The target is ubiquinone biosynthesis O-methyltransferase.

Target sequence: MLGLGRGGKGDIYRLTTGAESTGNQAMFRSWVYDSLILRLTARWYAEVLKRLPAGAVLLDVGIGTAGALAANAETVRCKGVRITGIDIDADYIVRARRRLEETALGAHAEVRLESVYDHRAGPYDAVYFSASFMLLPEPERALRHCTALLSPGGRIFFTQTIQQRPSRGMEWFKPMLKRLTSIDFGRVTYEDAFKAQLDAAGLSLEELTVLSRHGNRASCLAVARPRS

Starting nanobody, numbered sequentially along its chain: EVQLLESGGGEVQPGGSLRLSCAASGFTFSSTYMSWYRQAPGKQREWVSVILTSGDAAYAESVKGRFTISRDNAKNTLYLQMSSLRAEDTAVYYCAKFERRGGLLIRYWGQGTLVTVKP

Predicted complex (target, then binder):
């Protein structure tokens, strides 16, 4: 974030492959998002909303085109959840605003073209990284920043895919084949690495729930709380 | 070399209007998303508005209905028409562009222009 406030020199963020695109590829990313993954992300969002108290104030980091939020509009209205969504993709923000208007969510949700590192609002009962945490260039700094945005008793939510750690197969004790561990790591190792990131940021893991599995990958919901 | 030069700031009474300009150079303006941000005294920089190459725009809730972003591609100039100004609109206003390059998003800023709305 060096260079903020200086003329001509900018900030640098790491993006996904889709986020590397110009305007045309940003529209392609949005089309793929709408047509292929919306069902999954809508279910992930629903699981987060179930865990929120009525009237909760939520920061949605990486809100995208607000498709998952809009798919849960009835729950948002019924629970009275108020949402601030942020994203660094201008195409996503313009489309998200339109979708919020089309689904009558304007009383409950707003969006901003901001990075999480620049966001200074709140306090929030929840901060939610919807498949966006692994994309951050400085994840520990982002966690500490978001912790400072939480109200007392607030939590940080994650939905993301976890790949299991390779393990040595017990039936494959033959010297050469069983010593050549593949890319499959045990889930314990990924959990330990994730817990270490949380611990370094002053957070403890409250929940880690598998929502679905696809081969050696799992979609997980995680909930973390500030230690105190 | 990317350069963004804001102008048009000044003092105004509540309810008044101002038009901000941002002269851009060093990149293909017509193919670039452009935005305005502002920073009030003692506060962090916040997003105000964005305009896409298509002309589609979005606004922060605090300025929606009062501010209009526009662009003139022939003059490489971005505008912000501000009306119904309030004391809370007092800030340094920054022009910004985003550049996507090889897995990176680079945000460039101008030096800013001060808008003061007298209480």
């Amino acid at each position: 974030m060096l260079g903020l406030g200086r003329g001509g020199k900018g900030d640098i963020y790491r993006l996904t492959t889709g986020a590397e695109s110009t305007g045309n590829q940003a529209m392609f990313r949005s089309w793929v998002y709408d047509s292929l993954i919306l069902r999954l992300t809508a279910r992930w969002y629903a699981e987060v909303l179930k865990r929120l108290p009525a009237g909760a104030v939520l920061l949605d980091v990486g809100i995208g085109t607000a498709g998952a939020l809009a798919a849960n509009a009835e729950t948002v209205r019924c629970k009275g959840v108020r949402i601030t969504g942020i994203d660094i993709d201008a195409d996503y923000i313009v489309r998200a605003r339109r979708r919020l208007e089309e689904t009558a969510l304007g009383a409950h949700a707003e969006v901003r073209l901001e990075s999480v590192y620049d966001h200074r609002a709140g306090p929030y009962d929840a901060v939610y990284f919807s498949a966006s945490f692994m994309l951050l260039p400085e994840p520990e700094r982002a966690l500490r920043h978001c912790t400072a945005l939480l109200s007392p008793g607030g939590r940080i939510f994650f939905t993301q895919t976890i790949q299991q750690r390779p393990s040595r197969g017990m039936e494959w004790f033959k010297p050469m084949l069983k010593r050549l561990t593949s890319i499959d790591f045990g889930r314990v190792t990924y959990e330990d690495a994730f817990k270490a990131q949380l611990d370094a940021a002053g957070l403890s893991l409250e929940e880690l729930t598998v929502l679905s599995r696809h081969g050696n990958r799992a979609s997980c919901l995680a909930v973390a709380r500030p230690r105190s | 070399e990317v350069q963004l030069l804001e102008s048009g700031g000044g003092e105004v009474q509540p309810g008044g209007s101002l038009r901000l300009s941002c002269a851009a150079s060093g990149f293909t303006f017509s193919s670039t998303y452009m935005s305005w941000y502002r920073q009030a005294p003692g506060k962090q920089r916040e997003w105000v508005s964005v305009i896409l190459t298509s002309g589609d725009a979005a606004y922060a809730e605090s300025v929606k209905g009062r501010f209009t972003i526009s662009r003139d591609n022939a003059k490489n100039t971005l505008y912000l028409q501000m009306s119904s100004l309030r004391a809370e609109d007092t800030a340094v206003y920054y022009c910004a562009k985003f550049e996507r390059r090889g897995g990176l998003l680079i945000r460039y800023w101008g030096q800013g222009t001060l808008v003061t709305v007298k209480p």

All structures and changes in binding described here are computed predictions, not measurements.

The binder's V50, in CDR2, rests against target L113. Does V50I help or hurt?

Result: It hurts predicted binding badly, and no reliable pose emerges. Isoleucine adds only one carbon, so space here is probably tight.

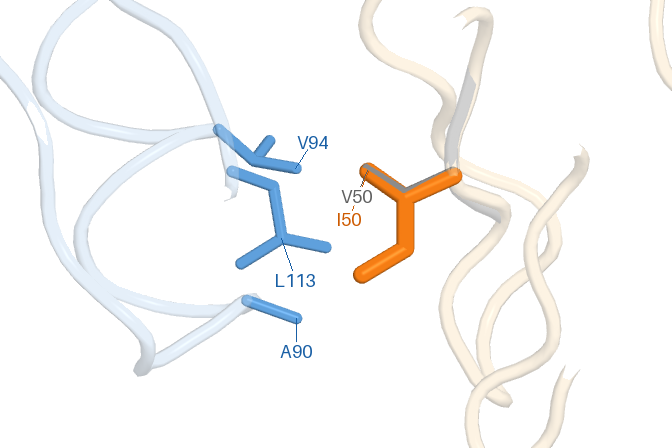
V50I overlaid on the lead's pose, with the old side chain gray, the new one orange, and target A90, V94 and L113 blue. Throughout, dashed lines are the polar contacts of just the one model drawn; a bond that most other predictions lack is treated as absent in the text.

In CDR3, R100 touches target L15 and E20, hydrogen-bonds to the backbone of A19 and S21, and forms a salt bridge with D89. Is the R100P variant worse at binding than the current lead?

Result: Yes, far worse in the prediction, with no settled placement. Proline cannot make those polar contacts and may also distort the loop.

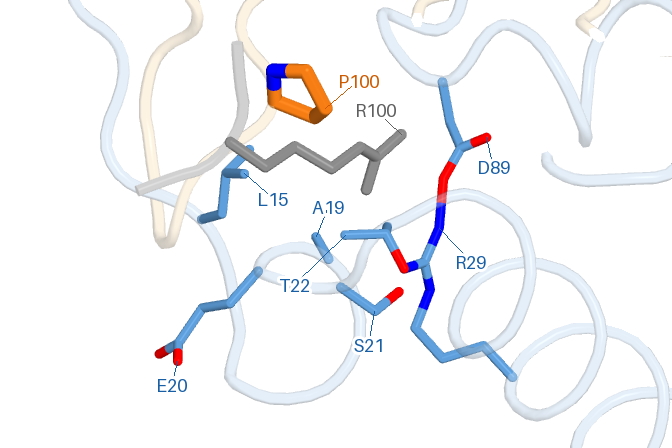
R100P overlaid on the lead's pose, near target L15, E20 and D89.

CDR2's L52 lies against target A90, D91 and V94. CDR3's R107 forms salt bridges with target D11 and D118, and hydrogen bonds with G10, D11 and Y13. Is L52T with R107Q worth making?

Result: Probably not; binding is predicted to fall steeply, and the pose is uncertain. Lost hydrophobic contact, lost charge or both could be responsible.

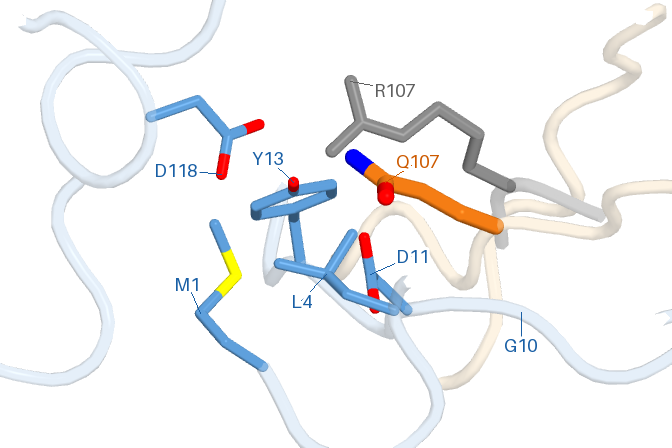
R107Q overlaid on the lead's pose, near target D11, Y13 and D118.

R100K alters the binder's partner for target D89, while L104Y replaces a CDR3 leucine touching target I12. Is the pair likely to strengthen binding?

Result: Yes, a gain is predicted, and this variant becomes the current lead. K100 keeps only the contact with target L15, while Y104 spreads across target I12, Y13 and R14. The broader ring may outweigh the lost polar contacts, though neither substitution is tested alone.

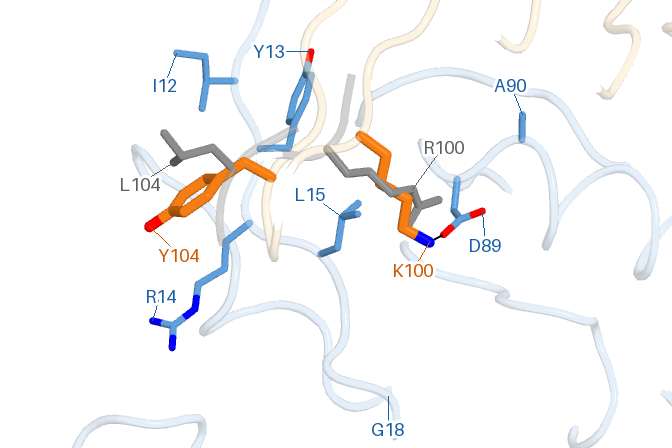
R100K and L104Y with target I12, Y13, R14, L15 and D89.

Does V50W, replacing the valine beside target L113, weaken the interaction?

Result: Yes, the modelled interaction weakens greatly, leaving no dependable pose. As with isoleucine, crowding is the likely cause.

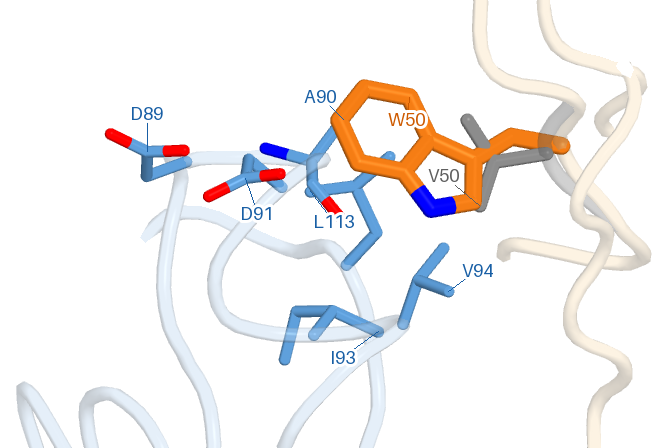
V50W overlaid on the lead's pose, near target I93, V94 and L113.

CDR2's A57 only grazes target V94. Does A57T help or hurt?

Result: Neither; predicted binding is about the same, and the lead keeps alanine. Threonine also just brushes V94, suggesting a peripheral position with room to spare.

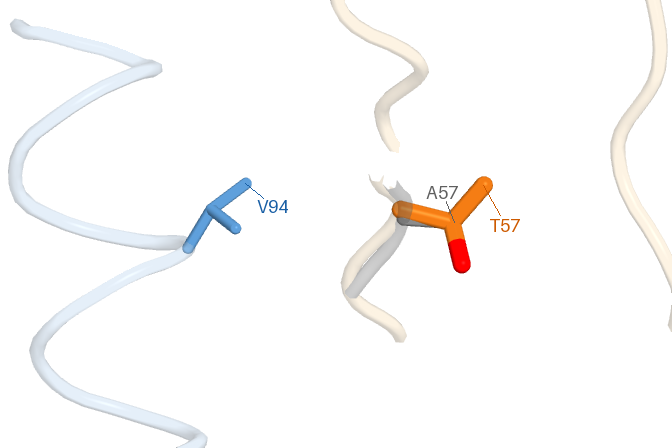
A57T beside target V94.

L52H replaces the leucine covering target A90, D91 and V94. Is this variant worse at binding than the current lead?

Result: Yes, it is predicted to be much worse. Histidine loses A90 and only skims D91 and V94. This helical patch seems to prefer a nonpolar partner, which also fits the round containing L52T.

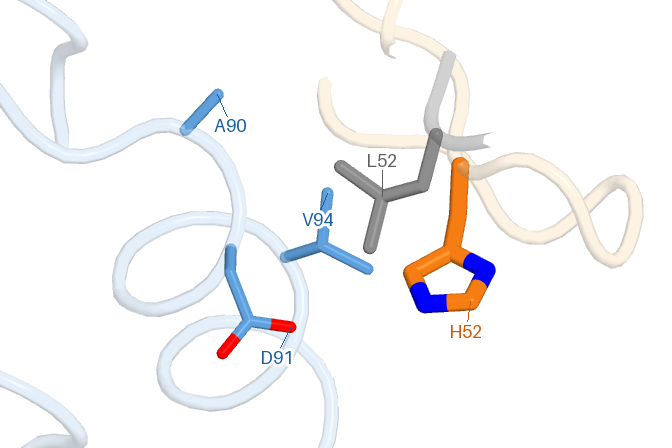
L52H with target A90, D91 and V94.

CDR2's D56 forms a salt bridge with target R98. CDR3's L105 nestles among target Y13, L15 and I88, with a backbone hydrogen bond to Y13. Is D56L with L105F worthwhile?

Result: Probably not; a large drop in binding is expected, and no clear pose forms. The cause could be the missing charge, the bulkier ring or both.

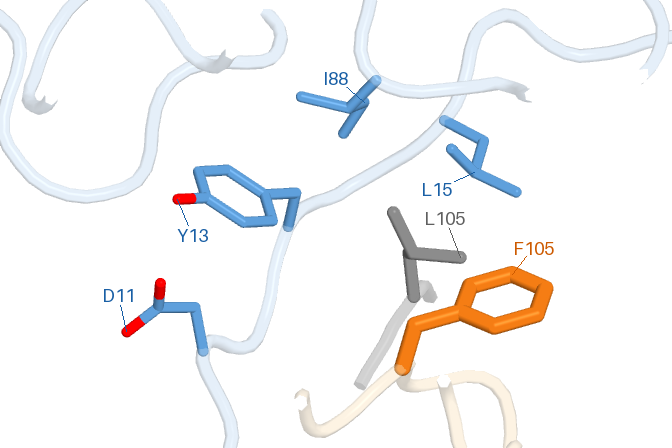
L105F overlaid on the lead's pose, near target Y13, L15 and I88.

CDR1's Y33 leans on target A90 and D91. Is Y33F, together with L105M at the leucine beside target I88, likely to strengthen binding?

Result: No, predicted binding weakens sharply, and the binder's placement is unresolved. Both substitutions look conservative, but the effect of removing a hydroxyl cannot be separated from that of losing leucine's branched shape.

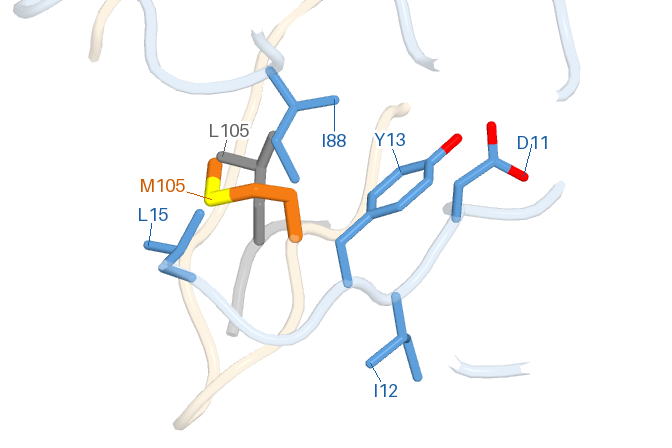
L105M overlaid on the lead's pose, near target Y13, L15 and I88.

CDR2's A58 touches target V94 and R97, while the binder's R107 pairs with target D11 and D118. Does A58V with R107E weaken the interaction?

Result: Yes, severely in the prediction, with no trustworthy pose. Glutamate probably repels the aspartates, and valine may also crowd the helix.

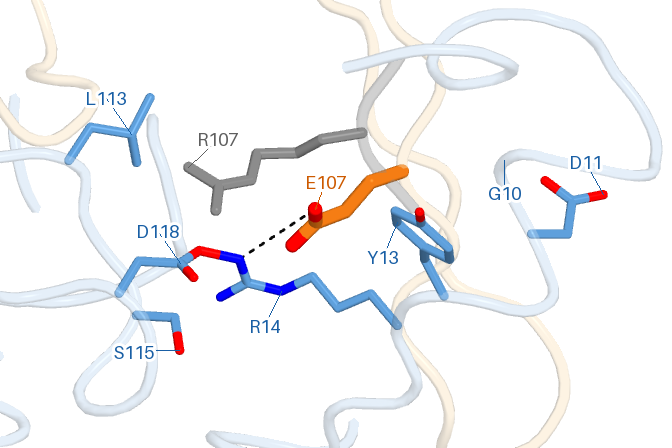
R107E with target D11, Y13 and D118.

R107L alone replaces the arginine that pairs with those target aspartates. Does it help or hurt?

Result: It hurts computed binding greatly and leaves the pose in doubt. Leucine brings no charge repulsion, so losing arginine's polar contacts appears costly in itself.

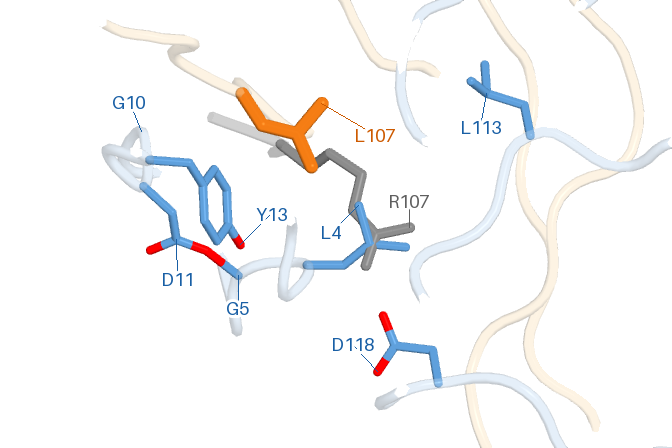
R107L with target D11, Y13 and D118.

The binder's K100 touches target L15, and its Y104 lies along target I12, Y13 and R14. Is K100S with Y104E worse at binding than the current lead?

Result: Yes, the prediction is far worse, with no convincing arrangement. Both substitutions remove nonpolar surface, which may loosen CDR3, but their separate effects are unknown.

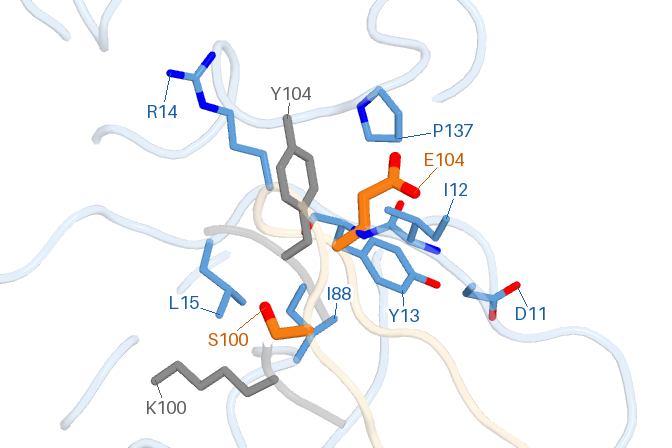
K100S and Y104E overlaid on the lead's pose, near target I12, Y13, R14 and L15.

CDR1's T32 makes no consistent contact with the target. Is T32A worth making?

Result: Probably, yes. A gain in binding is predicted, and T32A joins R100K and L104Y in the current lead. Alanine has no lasting target partner either, so the contacts do not explain the gain.

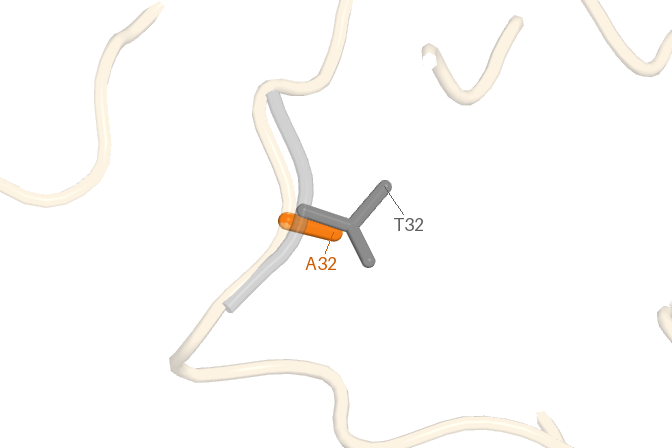
T32A, with no target residue close enough to draw.

The binder's R107 still engages target G10, D11, Y13 and D118. Is R107W likely to strengthen binding?

Result: No, it is expected to weaken binding greatly. Tryptophan lies against target D11, Y13 and I88 and keeps the backbone hydrogen bond to D11, but the salt bridges vanish. Added packing apparently cannot replace the positive charge.

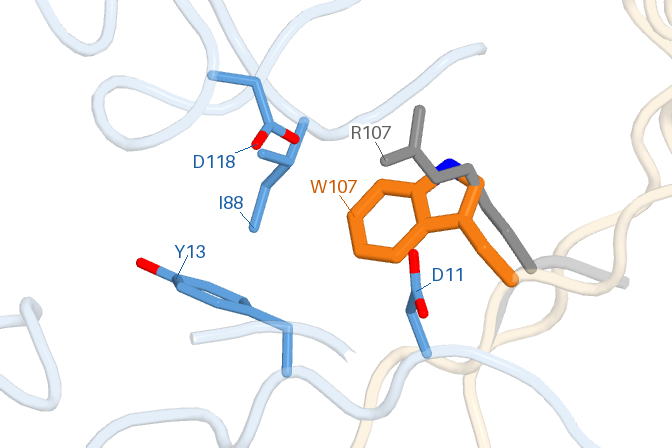
R107W with target D11, Y13, I88 and D118.

L105V shortens the leucine that sits among target Y13, L15 and I88. Does it weaken the interaction?

Result: Yes, the predicted loss is large, and no reliable pose remains. Valine may be too short to fill the site. A need for leucine's particular shape would also fit the rounds containing phenylalanine and methionine here.

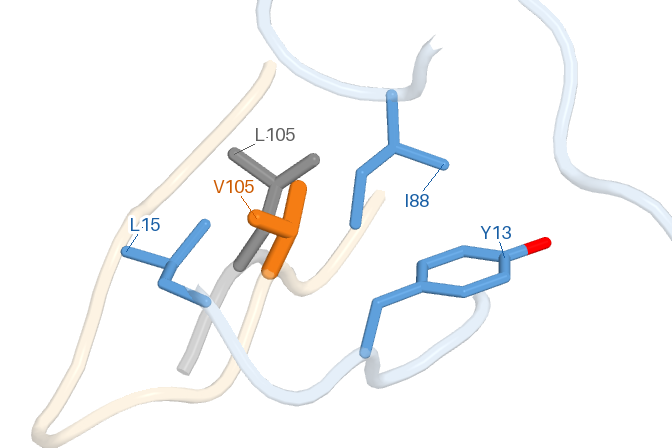
L105V overlaid on the lead's pose, near target Y13, L15 and I88.

CDR3's F98 presses against target L113. Does F98V help or hurt?

Result: It helps predicted binding greatly and is carried forward. Valine only brushes L113, and the pose shifts. The binder's Y33 regains contact with target A90, and its K100 reaches target I88 and D89, while some CDR3 contacts with target I12, R14 and L15 disappear. Removing the ring may let the binder settle more favorably.

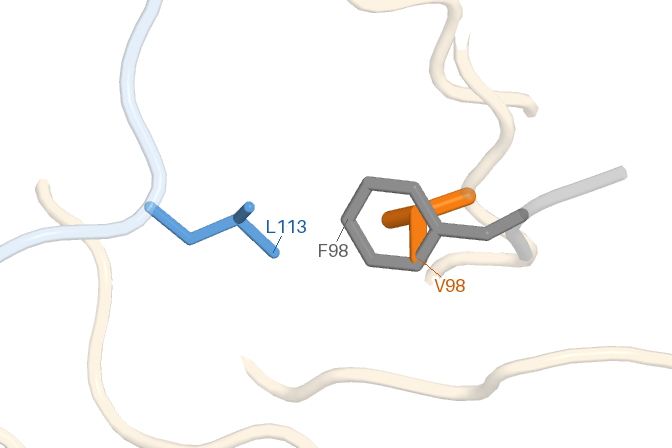
F98V beside target L113.

The best design overall carries T32A, F98V, R100K and L104Y, and is predicted to bind far better than the start, with a confidently modelled interface.

Final sequence: EVQLLESGGGEVQPGGSLRLSCAASGFTFSSAYMSWYRQAPGKQREWVSVILTSGDAAYAESVKGRFTISRDNAKNTLYLQMSSLRAEDTAVYYCAKVEKRGGYLIRYWGQGTLVTVKP

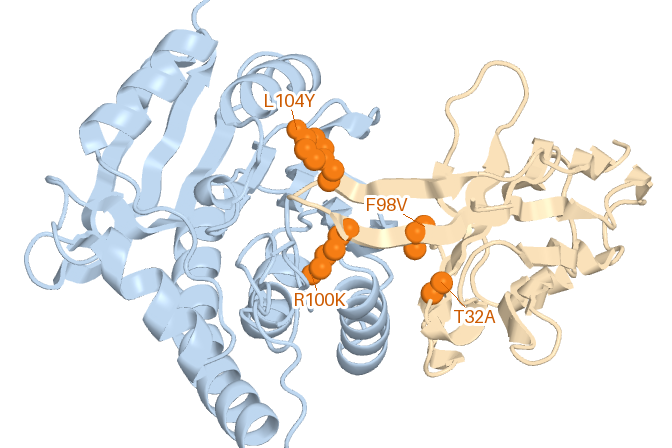
The whole final complex, with the target pale blue, the binder pale orange, and side chains that differ from the start as orange spheres.

The predictions favor a binder that covers the target's helix at A90, D91, I93 and V94 and its strand at L113. Aromatic Y33 and W47 and nonpolar V50, L52 and A58 provide that cover, while the binder's Y37 hydrogen-bonds to the backbone of target L113. Nearby, binder D56, E61 and K64 pair with target R98, R97 and E101, respectively.

In CDR3, the favored pattern is a small valine at 98, positive charges at 100 and 107, tyrosine at 104 and leucine at 105. In the final model, K100 and R107 form salt bridges with target D89 and D118, respectively. Y104 now meets target Y117, P137 and E138, and L105 meets target I88, L113 and E114. Alanine is also preferred at binder position 32, for no evident reason.

The predictions argue against enlarging the binder's V50, making L52 polar, putting proline at 100, reshaping L105 or removing the positive charge at 107.